# Interface edits in a minibinder against an ArpU family transcriptional regulator

## The starting design

The target is an ArpU family transcriptional regulator from Bacillales, possibly a single domain of it, and the design is an 86-residue minibinder. All structures here are computed, and the effect of each edit is inferred from those predictions rather than measured.

Target sequence: MMALELDKGEQLELFPSASKEDIQEAKKRLNQYHKCQAVIAEFERRGLETLSIQQSAVYDQLKNRALDLSSAINLIIDVEVKEIIKYRYVEGNKHAVTVDHFAEMMDDRTVERKLQKGIESVAESLKIMTVK

Starting binder sequence: DDDDEDDDYYDDDDDDDDEDEEIFMKFRRIFQQFLESDDVEAFQELLNELEERLENDPDYDEEEREEIEDIIELIEIIIEVNEANR

This is the structural model for those sequences.
């Protein structure tokens, strides 16, 4: 019941709360991000001026999708959460690898909790970007 | 020290999670063909293959299925946008 955009007359928080569906979509887009960036990089490596009209439309669609997500990641306030999200989803490391990578600094449950916090932050930011 | 097998070996064993990397490498090869020809036919063929794998090979765990579905969605975006701008 604690949604940030409440038509029910409750405006208790400054940031919109992400629904379960928002979080699932954010996780899906985070999972795709590394692959999406690889495709974008290859377009750019070829030179955007070489692209057909159809290829340019594909590039624009993928680039806009990645830019929104990149912006949402950069908006993560907690530096540790941001670094964990970047390692997991921007660098494209598997979940177990990510947990092990940060194990010297924090226990496994803390890494997993910070991952979840990061996904929720991204979901909230994407919601703001797409709804105005 | 560069040959330290404890954590690096742990991290990148080609035997266990190679299938999604193999699939993405195939995607990248087909993407190069797309850049040369502006033709999405090879992407349509890969899409069909990946959908068959998900239907016929129930051995994928949830994470593996998600990786394949990620590539499927990328292919769908490419095909849909390309066709919409013909």
């Amino acid at each position: 019941m604690m949604a940030l955009e409440l038509d029910k007359g409750e405006q208790l928080e400054l940031f919109p709360s992400a629904s379960k569906e928002d979080i699932q979509e954010a996780k899906k887009r985070l999972n795709q991000y590394h692959k999406c960036q690889a495709v974008i990089a290859e377009f750019e490596r070829r030179g955007l001026e070489t692209l057909s009209i159809q290829q340019s439309a594909v590039y624009d669609q993928l680039k806009n999708r990645a830019l929104d997500l990149s912006s949402a990641i950069n908006l993560i306030i907690d530096v540790e959460v941001k670094e964990i999200i970047k390692y997991r989803y921007v660098e494209g490391n598997k979940h177990a690898v990510t947990v092990d990578h940060f194990a010297e600094m924090m226990d496994d449950r803390t890494v997993e909790r910070k991952l979840q916090k990061g996904i929720e932050s991204v979901a909230e930011s994407l919601k703001i970007m797409t709804v105005k | 020290d560069d040959d330290d097998e404890d954590d690096d070996y742990y991290d990148d064993d080609d035997d266990d999670d190679d299938e999604d990397e193999e699939i993405f490498m195939k995607f990248r090869r087909i993407f190069q063909q797309f850049l040369e020809s502006d033709d999405v036919e090879a992407f349509q063929e890969l899409l069909n293959e990946l959908e068959e794998r998900l239907e016929n090979d129930p051995d994928y765990d949830e994470e593996e299925r998600e990786e394949i579905e990620d590539i499927i969605e990328l292919i769908e975006i490419i095909i849909e946008v390309n066709e919409a701008n013909r």

The binder meets a largely helical surface with its helices 1 and 3. On helix 1, Phe24, Phe27, Phe31 and Leu35 lie along a stretch of the target that includes Lys35, Val39, Glu42, Phe43 and Arg46. Helix 3 brings acidic side chains to the target's Lys28, Lys35, Arg65 and Arg88, while its Ile77, Ile78 and Val81 cover the target's Val58, Leu62 and their neighbours.

Each variant carries one edit to the binder and is compared with the parent, the best design up to that point.

## Helix 1 and position 66 of helix 3

Phenylalanine in place of Leu35, on helix 1, ranks worse than the starting design. The leucine rests against the target's Phe43 and Arg46, with a backbone hydrogen bond to Gln55. The ring keeps these contacts and also reaches the target's Glu42 and Leu51, but binder Glu36 loses its salt bridge to target Arg46, and binder Ile77 leaves target Leu62. The extra bulk may disturb how the binder seats.

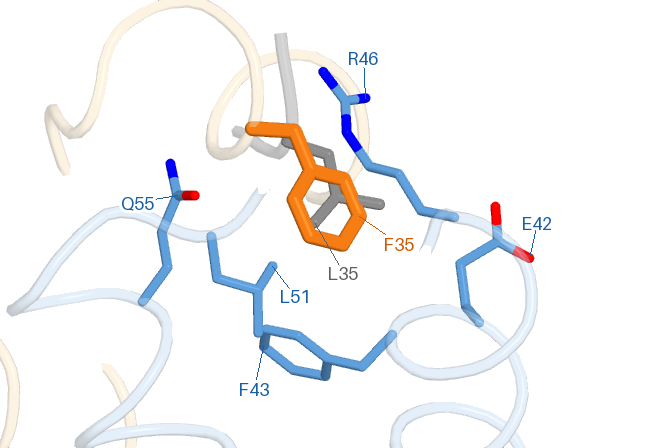
Phenylalanine (orange) in place of Leu35 (gray), with target residues Glu42, Phe43, Arg46, Leu51 and Gln55 in blue. In every panel, a dashed line is a polar contact in that particular model; a bond that most other predictions lack is treated as absent in the text.

Proline in place of Phe31 is predicted to weaken binding greatly. The phenylalanine spans the target's Val39, Glu42 and Phe43, whereas the variant cannot be placed on the target with confidence. Proline both removes a broad nonpolar surface and lacks the amide hydrogen that a helix needs, and either could be responsible.

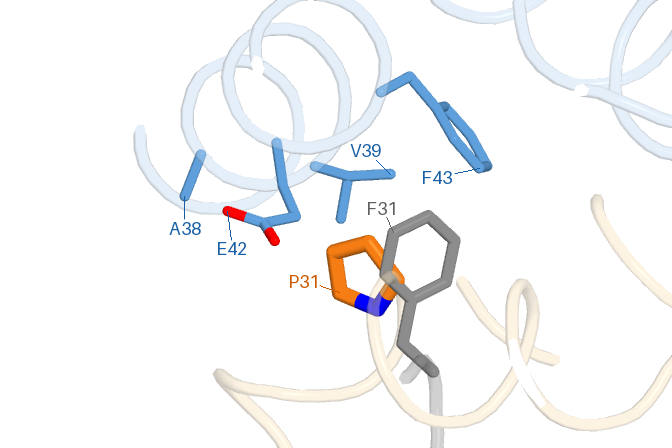
Proline in place of Phe31, shown with target Ala38, Val39, Glu42 and Phe43.

Tyrosine in place of Phe27, one turn earlier on helix 1, ranks far lower. Both rings touch the target's Val39. Elsewhere, binder Gln32 loses its hydrogen bond to target Glu42, and binder Ile77 gains contact with target Gln61. These shifts do not clearly account for so large a drop, though the added hydroxyl may be poorly accommodated in nonpolar surroundings.

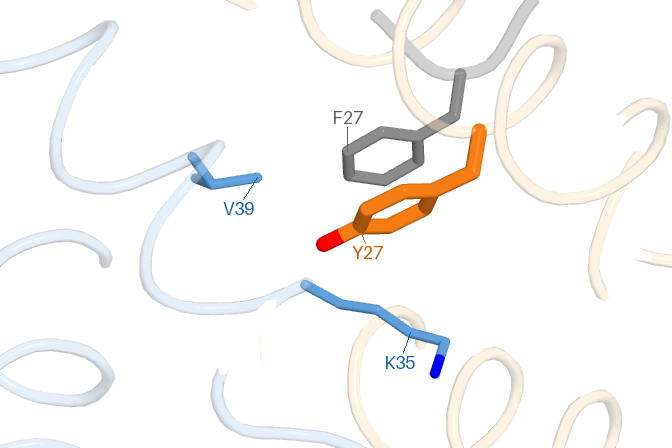
Tyrosine in place of Phe27, shown with target Lys35 and Val39.

On helix 3, proline in place of Glu66 is disfavored by the calculation. The glutamate only grazes the target's Asn31, and the proline makes no consistent contact. The salt bridge from binder Glu36 to target Arg46 also disappears. With so little direct contact at stake, distortion of the helix is a plausible cause.

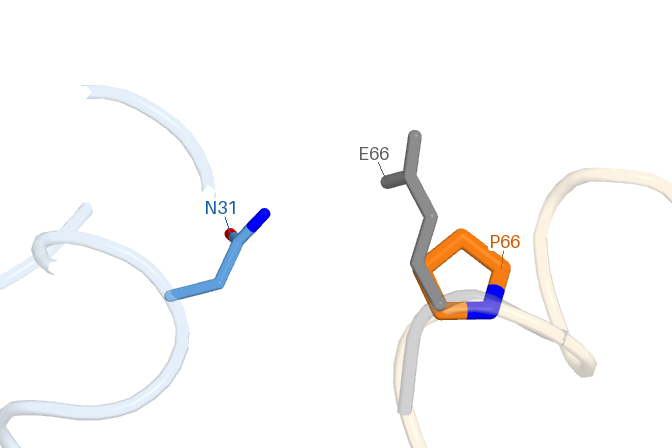
Proline in place of Glu66, shown with target Asn31.

Alanine in place of Leu35 ranks much worse. It still touches the target's Arg46 and keeps the backbone bond to Gln55, but no longer reaches Phe43. Among other shifts, binder Glu66 gains a salt bridge to target Lys27 while binder Glu36 loses its own to Arg46. A methyl group probably leaves empty the space that leucine fills.

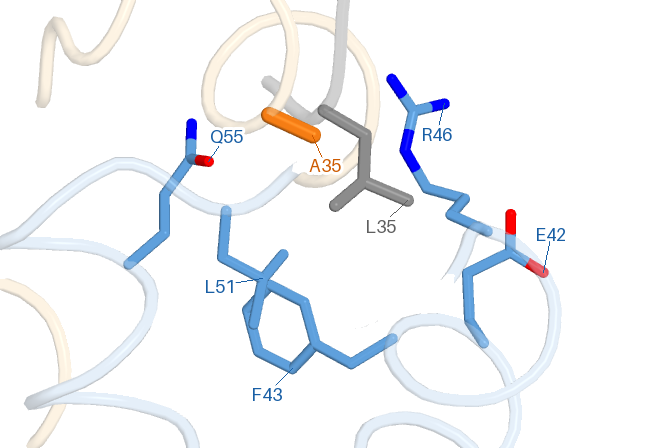
Alanine in place of Leu35, shown with target Glu42, Phe43, Arg46, Leu51 and Gln55.

## The aromatic residues of helix 1 and the contacts with target Lys35

Tyrosine in place of Phe34, on helix 1, ranks better, and this variant becomes the parent. Either residue lies against the target's Gln55 and hydrogen-bonds to it through the backbone, so the contacts do not explain the gain. A more polar ring may suit a position beside a glutamine, but no new bond from the hydroxyl is seen.

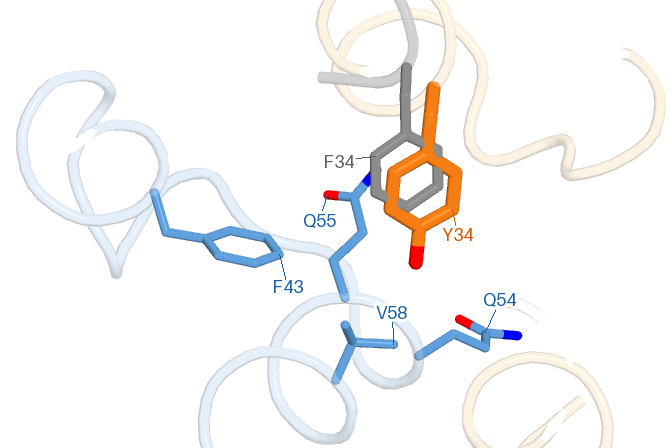
Tyrosine in place of Phe34, shown with target Phe43, Gln54, Gln55 and Val58.

Isoleucine in place of Phe24 leaves the ranking about where it was, so the parent is kept. The ring touches the target's Lys35 and Ala38, while the shorter isoleucine has no stable partner. Binder Leu74 also trades contact with target Cys36 for Leu62. This early part of helix 1 appears to contribute little.

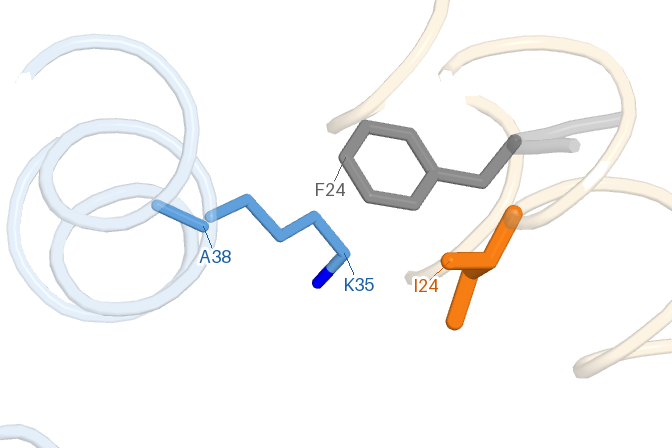
Isoleucine in place of Phe24, shown with target Lys35 and Ala38.

Histidine in place of Phe31 is strongly disfavored by the calculation. The imidazole meets the same target residues as the phenyl ring, namely Val39, Glu42 and Phe43, so no lost partner explains the result. Histidine is smaller and more polar, and may pay a price for shedding water against valine and phenylalanine. Together with the proline variant, this suggests a need for a large nonpolar side chain.

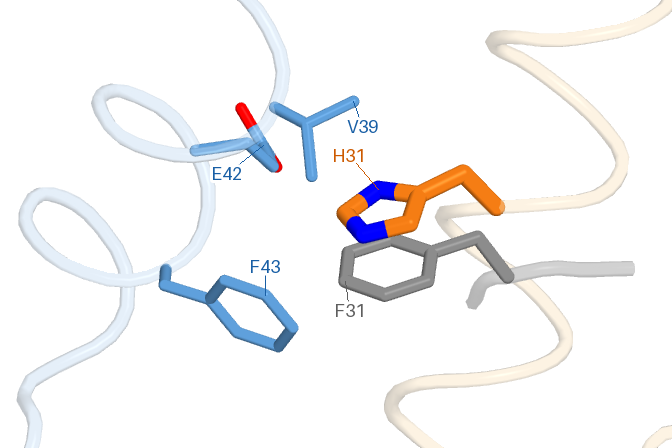
Histidine in place of Phe31, shown with target Val39, Glu42 and Phe43.

With valine in place of Glu67, on helix 3, predicted binding is essentially unchanged. A salt bridge to the target's Lys35 gives way to a glancing contact. Exposed charge pairs compete with water and often yield little net benefit, which may be the case here. The parent keeps its glutamate.

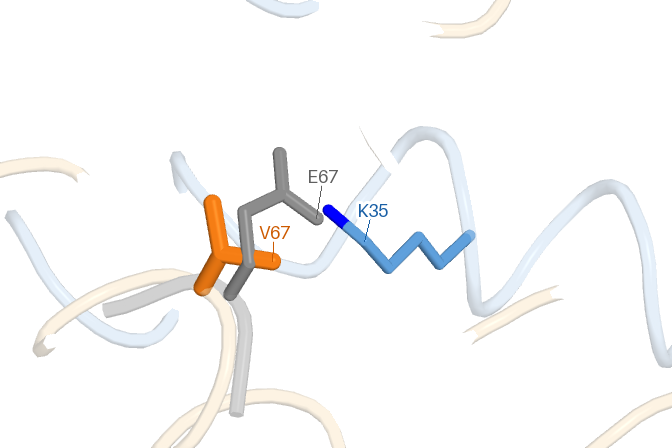
Valine in place of Glu67, shown with target Lys35.

Glycine in place of Phe27 ranks far worse. The position loses its hold on the target's Val39, and distant binder Asn85 loses its packing against target Gln54. Glycine removes the ring and tends to loosen a helix. Since tyrosine also fares badly, the site seems to call for bulk without a polar tip.

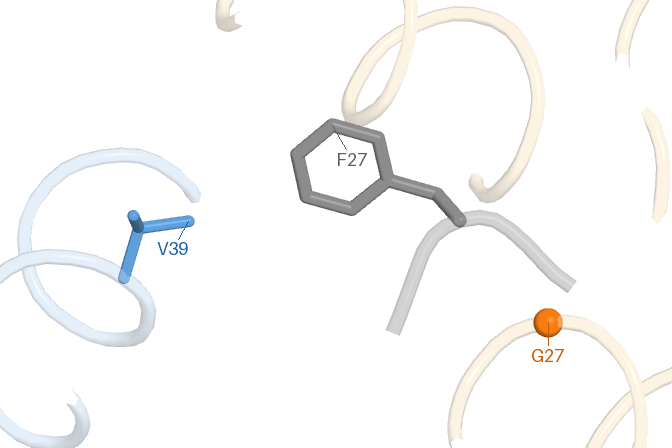
Glycine in place of Phe27, shown with target Val39.

## Acidic positions and the patch around target Arg46

Asparagine in place of Asp38, in the loop after helix 1, ranks level with the parent and is not retained. The aspartate hydrogen-bonds to the target's Ser52 and leans on Gln55. The asparagine bonds to Ser52 and Gln54, and binder Asn85 gains a backbone bond to target Gln54. A neutral polar group apparently serves as well as a charged one.

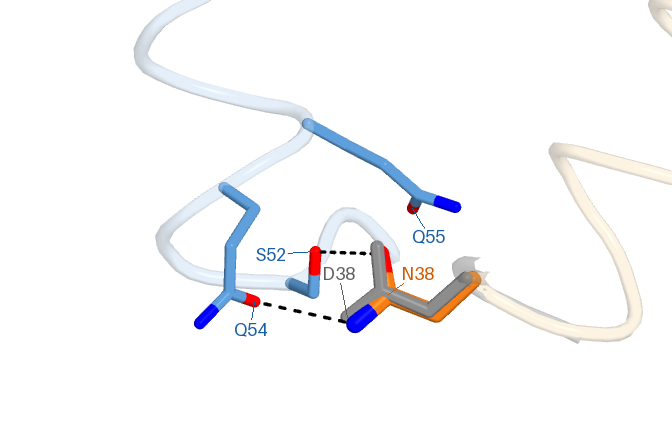
Asparagine in place of Asp38, shown with target Ser52, Gln54 and Gln55.

Alanine in place of Asp70, on helix 3, is predicted to strengthen binding, and it joins Tyr34 in the new parent. The aspartate sits against the target's Asn31, Gln32 and Lys35, forming a salt bridge with the lysine. Alanine gives up Lys35 but keeps the other contacts, including a backbone bond to Gln32. Binder Glu63 gains a hydrogen bond to the backbone of target His95. Alanine favors helices and avoids confining a charge at the interface, which may outweigh the lost salt bridge.

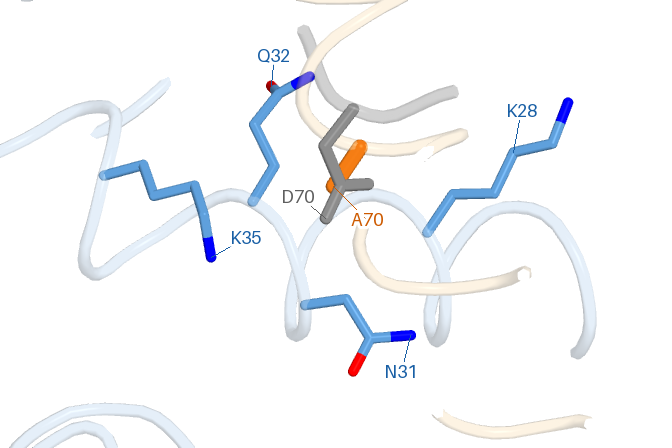
Alanine in place of Asp70, shown with target Lys28, Asn31, Gln32 and Lys35.

Tyrosine in place of Leu35 ranks lower than this parent. It keeps the target's Arg46 and Gln55, reaches Leu51 and hydrogen-bonds to Thr50, but loses Phe43. The binder's Phe24, Gln32 and Ile77 also lose contact with the target's Ala38, Glu42 and Leu62, respectively. As with phenylalanine, a ring here seems to gain local partners at the expense of the wider fit.

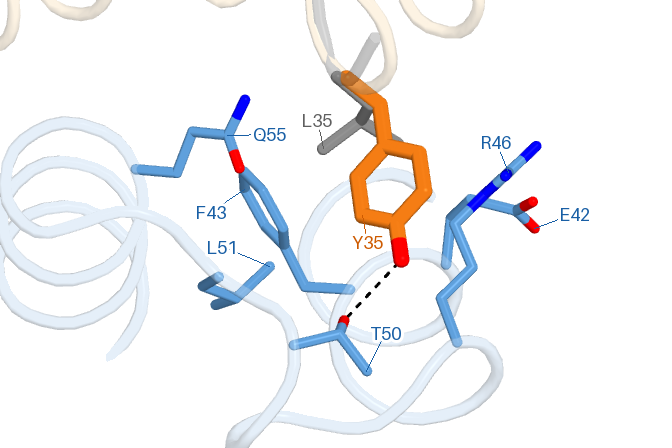
Tyrosine in place of Leu35, shown with target Glu42, Phe43, Arg46, Thr50, Leu51 and Gln55.

Aspartate in place of Glu73, on helix 3, makes no clear difference to the ranking. In the parent, the glutamate pairs with the target's Arg65 but lies near the like charge of Glu25. The shorter aspartate avoids that approach, keeps Arg65, and adds a salt bridge to target Lys28 and a hydrogen bond to Gln32. The contacts look more favorable than the outcome, and Glu73 stays.

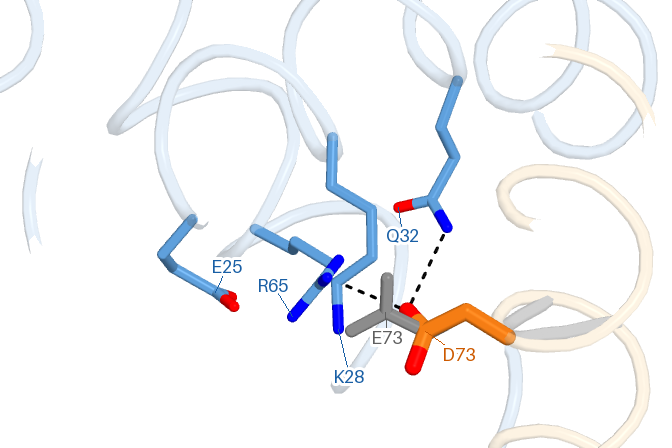
Aspartate in place of Glu73, shown with target Glu25, Lys28, Gln32 and Arg65.

The calculation is indifferent to alanine in place of Glu36, on helix 1, and the edit is not adopted. The starting design's salt bridge to target Arg46 has already faded to a marginal contact in this parent, and alanine has no lasting partner. The result cautions against blaming earlier declines on the loss of that bridge alone.

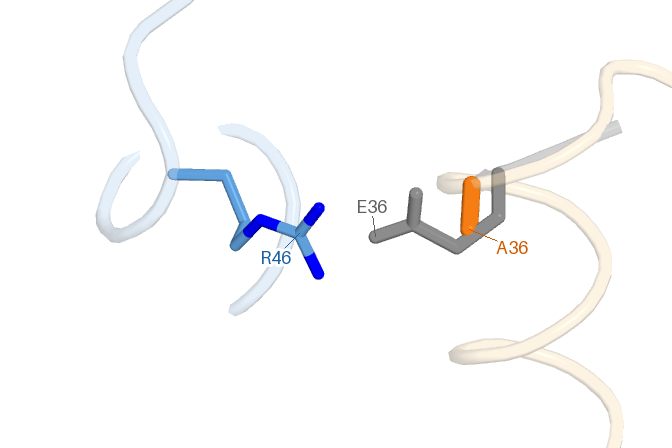
Alanine in place of Glu36, shown with target Arg46.

## Positions around target Gln54, Gln55 and Val58

Threonine in place of Asn82, late in helix 3, ranks much the same as the parent, which stands. Both small polar residues touch the target's Gln54. Binder Ile78 loses contact with target Val58 without evident cost, suggesting some slack in this region.

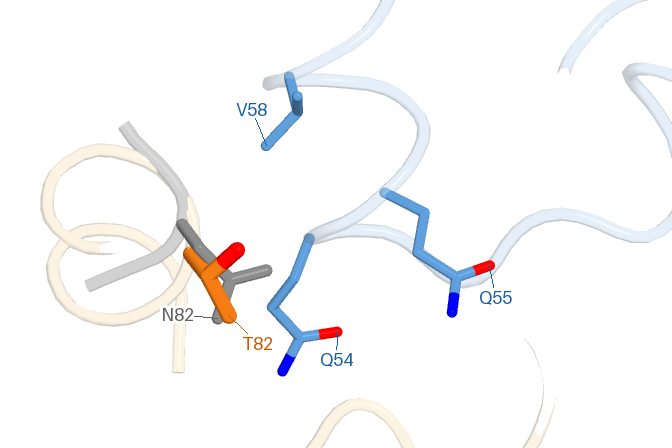
Threonine in place of Asn82, shown with target Gln54, Gln55 and Val58.

Asparagine in place of Leu35 is predicted to weaken binding. It hydrogen-bonds to the target's Glu42 and Arg46 and keeps the backbone bond to Gln55, but loses Phe43. The binder's Glu67 and Glu73 gain salt bridges to target Arg88 and Lys28, while binder Ile77 leaves target Leu62. Polar bonds apparently do not replace the leucine's nonpolar fit. Across the variants at this position, both shape and hydrophobicity seem to matter.

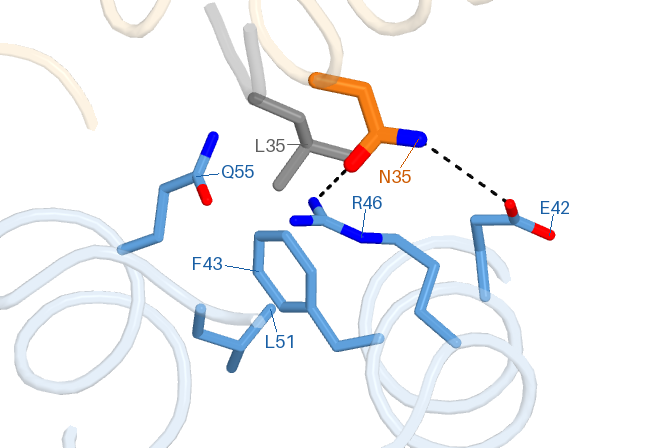
Asparagine in place of Leu35, shown with target Glu42, Phe43, Arg46, Leu51 and Gln55.

Alanine in place of Arg86, the binder's C-terminal residue, is neither favored nor disfavored, and the arginine remains. Each only brushes the target's Gln54, consistent with a position outside the main interface.

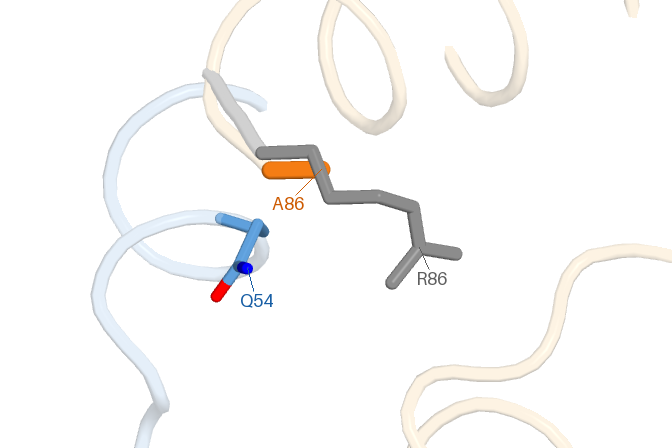
Alanine in place of Arg86, shown with target Gln54.

Valine in place of Ile78, on helix 3, ranks on a par with the parent and is not carried forward. Both branched nonpolar side chains rest on the target's Val58, so the extra carbon of isoleucine seems dispensable.

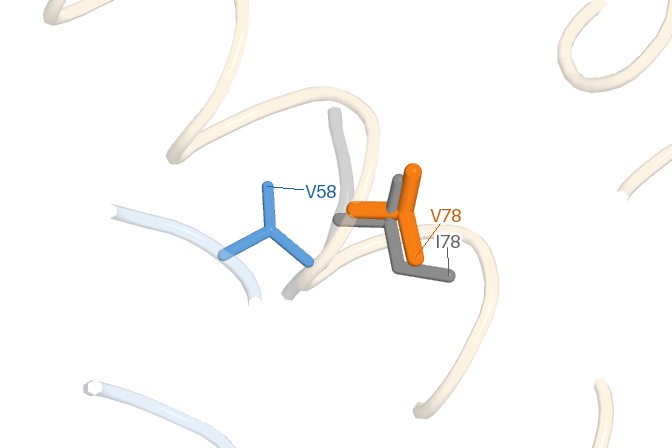
Valine in place of Ile78, shown with target Val58.

## The final design

The best design carries tyrosine in place of Phe34 and alanine in place of Asp70. It ranks far better than the starting design, and its interface is predicted with confidence.

Final binder sequence: DDDDEDDDYYDDDDDDDDEDEEIFMKFRRIFQQYLESDDVEAFQELLNELEERLENDPDYDEEEREEIEAIIELIEIIIEVNEANR

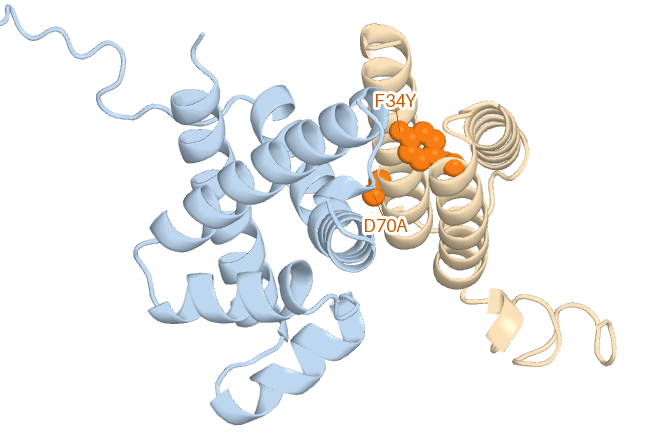
The final complex, with the target in pale blue, the binder in pale orange and the side chains that differ from the start as orange spheres.

## What the target wants from a binder

The predictions favor a closely fitted nonpolar face on helix 1, covering the target's Val39 and Phe43. Binder positions 27 and 31 do best with phenylalanine, and position 35 with leucine, which outranks smaller, polar and aromatic replacements. Tyrosine is favored over phenylalanine at position 34, beside target Gln55, and alanine over aspartate at position 70, against target Asn31 and Gln32.

On helix 3, Ile77, Ile78 and Val81 form a further nonpolar contact around the target's Val58 and Leu62. Only position 78 is varied among them, and it accepts valine. Binder positions 24, 36, 38, 67, 73, 82 and 86 each tolerate the replacement tried.

The predictions argue against proline within the contacting helices, and against shrinking the side chains at 27, 31 and 35 or adding polar groups to them. Extra hydrogen bonds and salt bridges do not reliably raise a design's rank, and they are not expected to make up for a poorer nonpolar fit.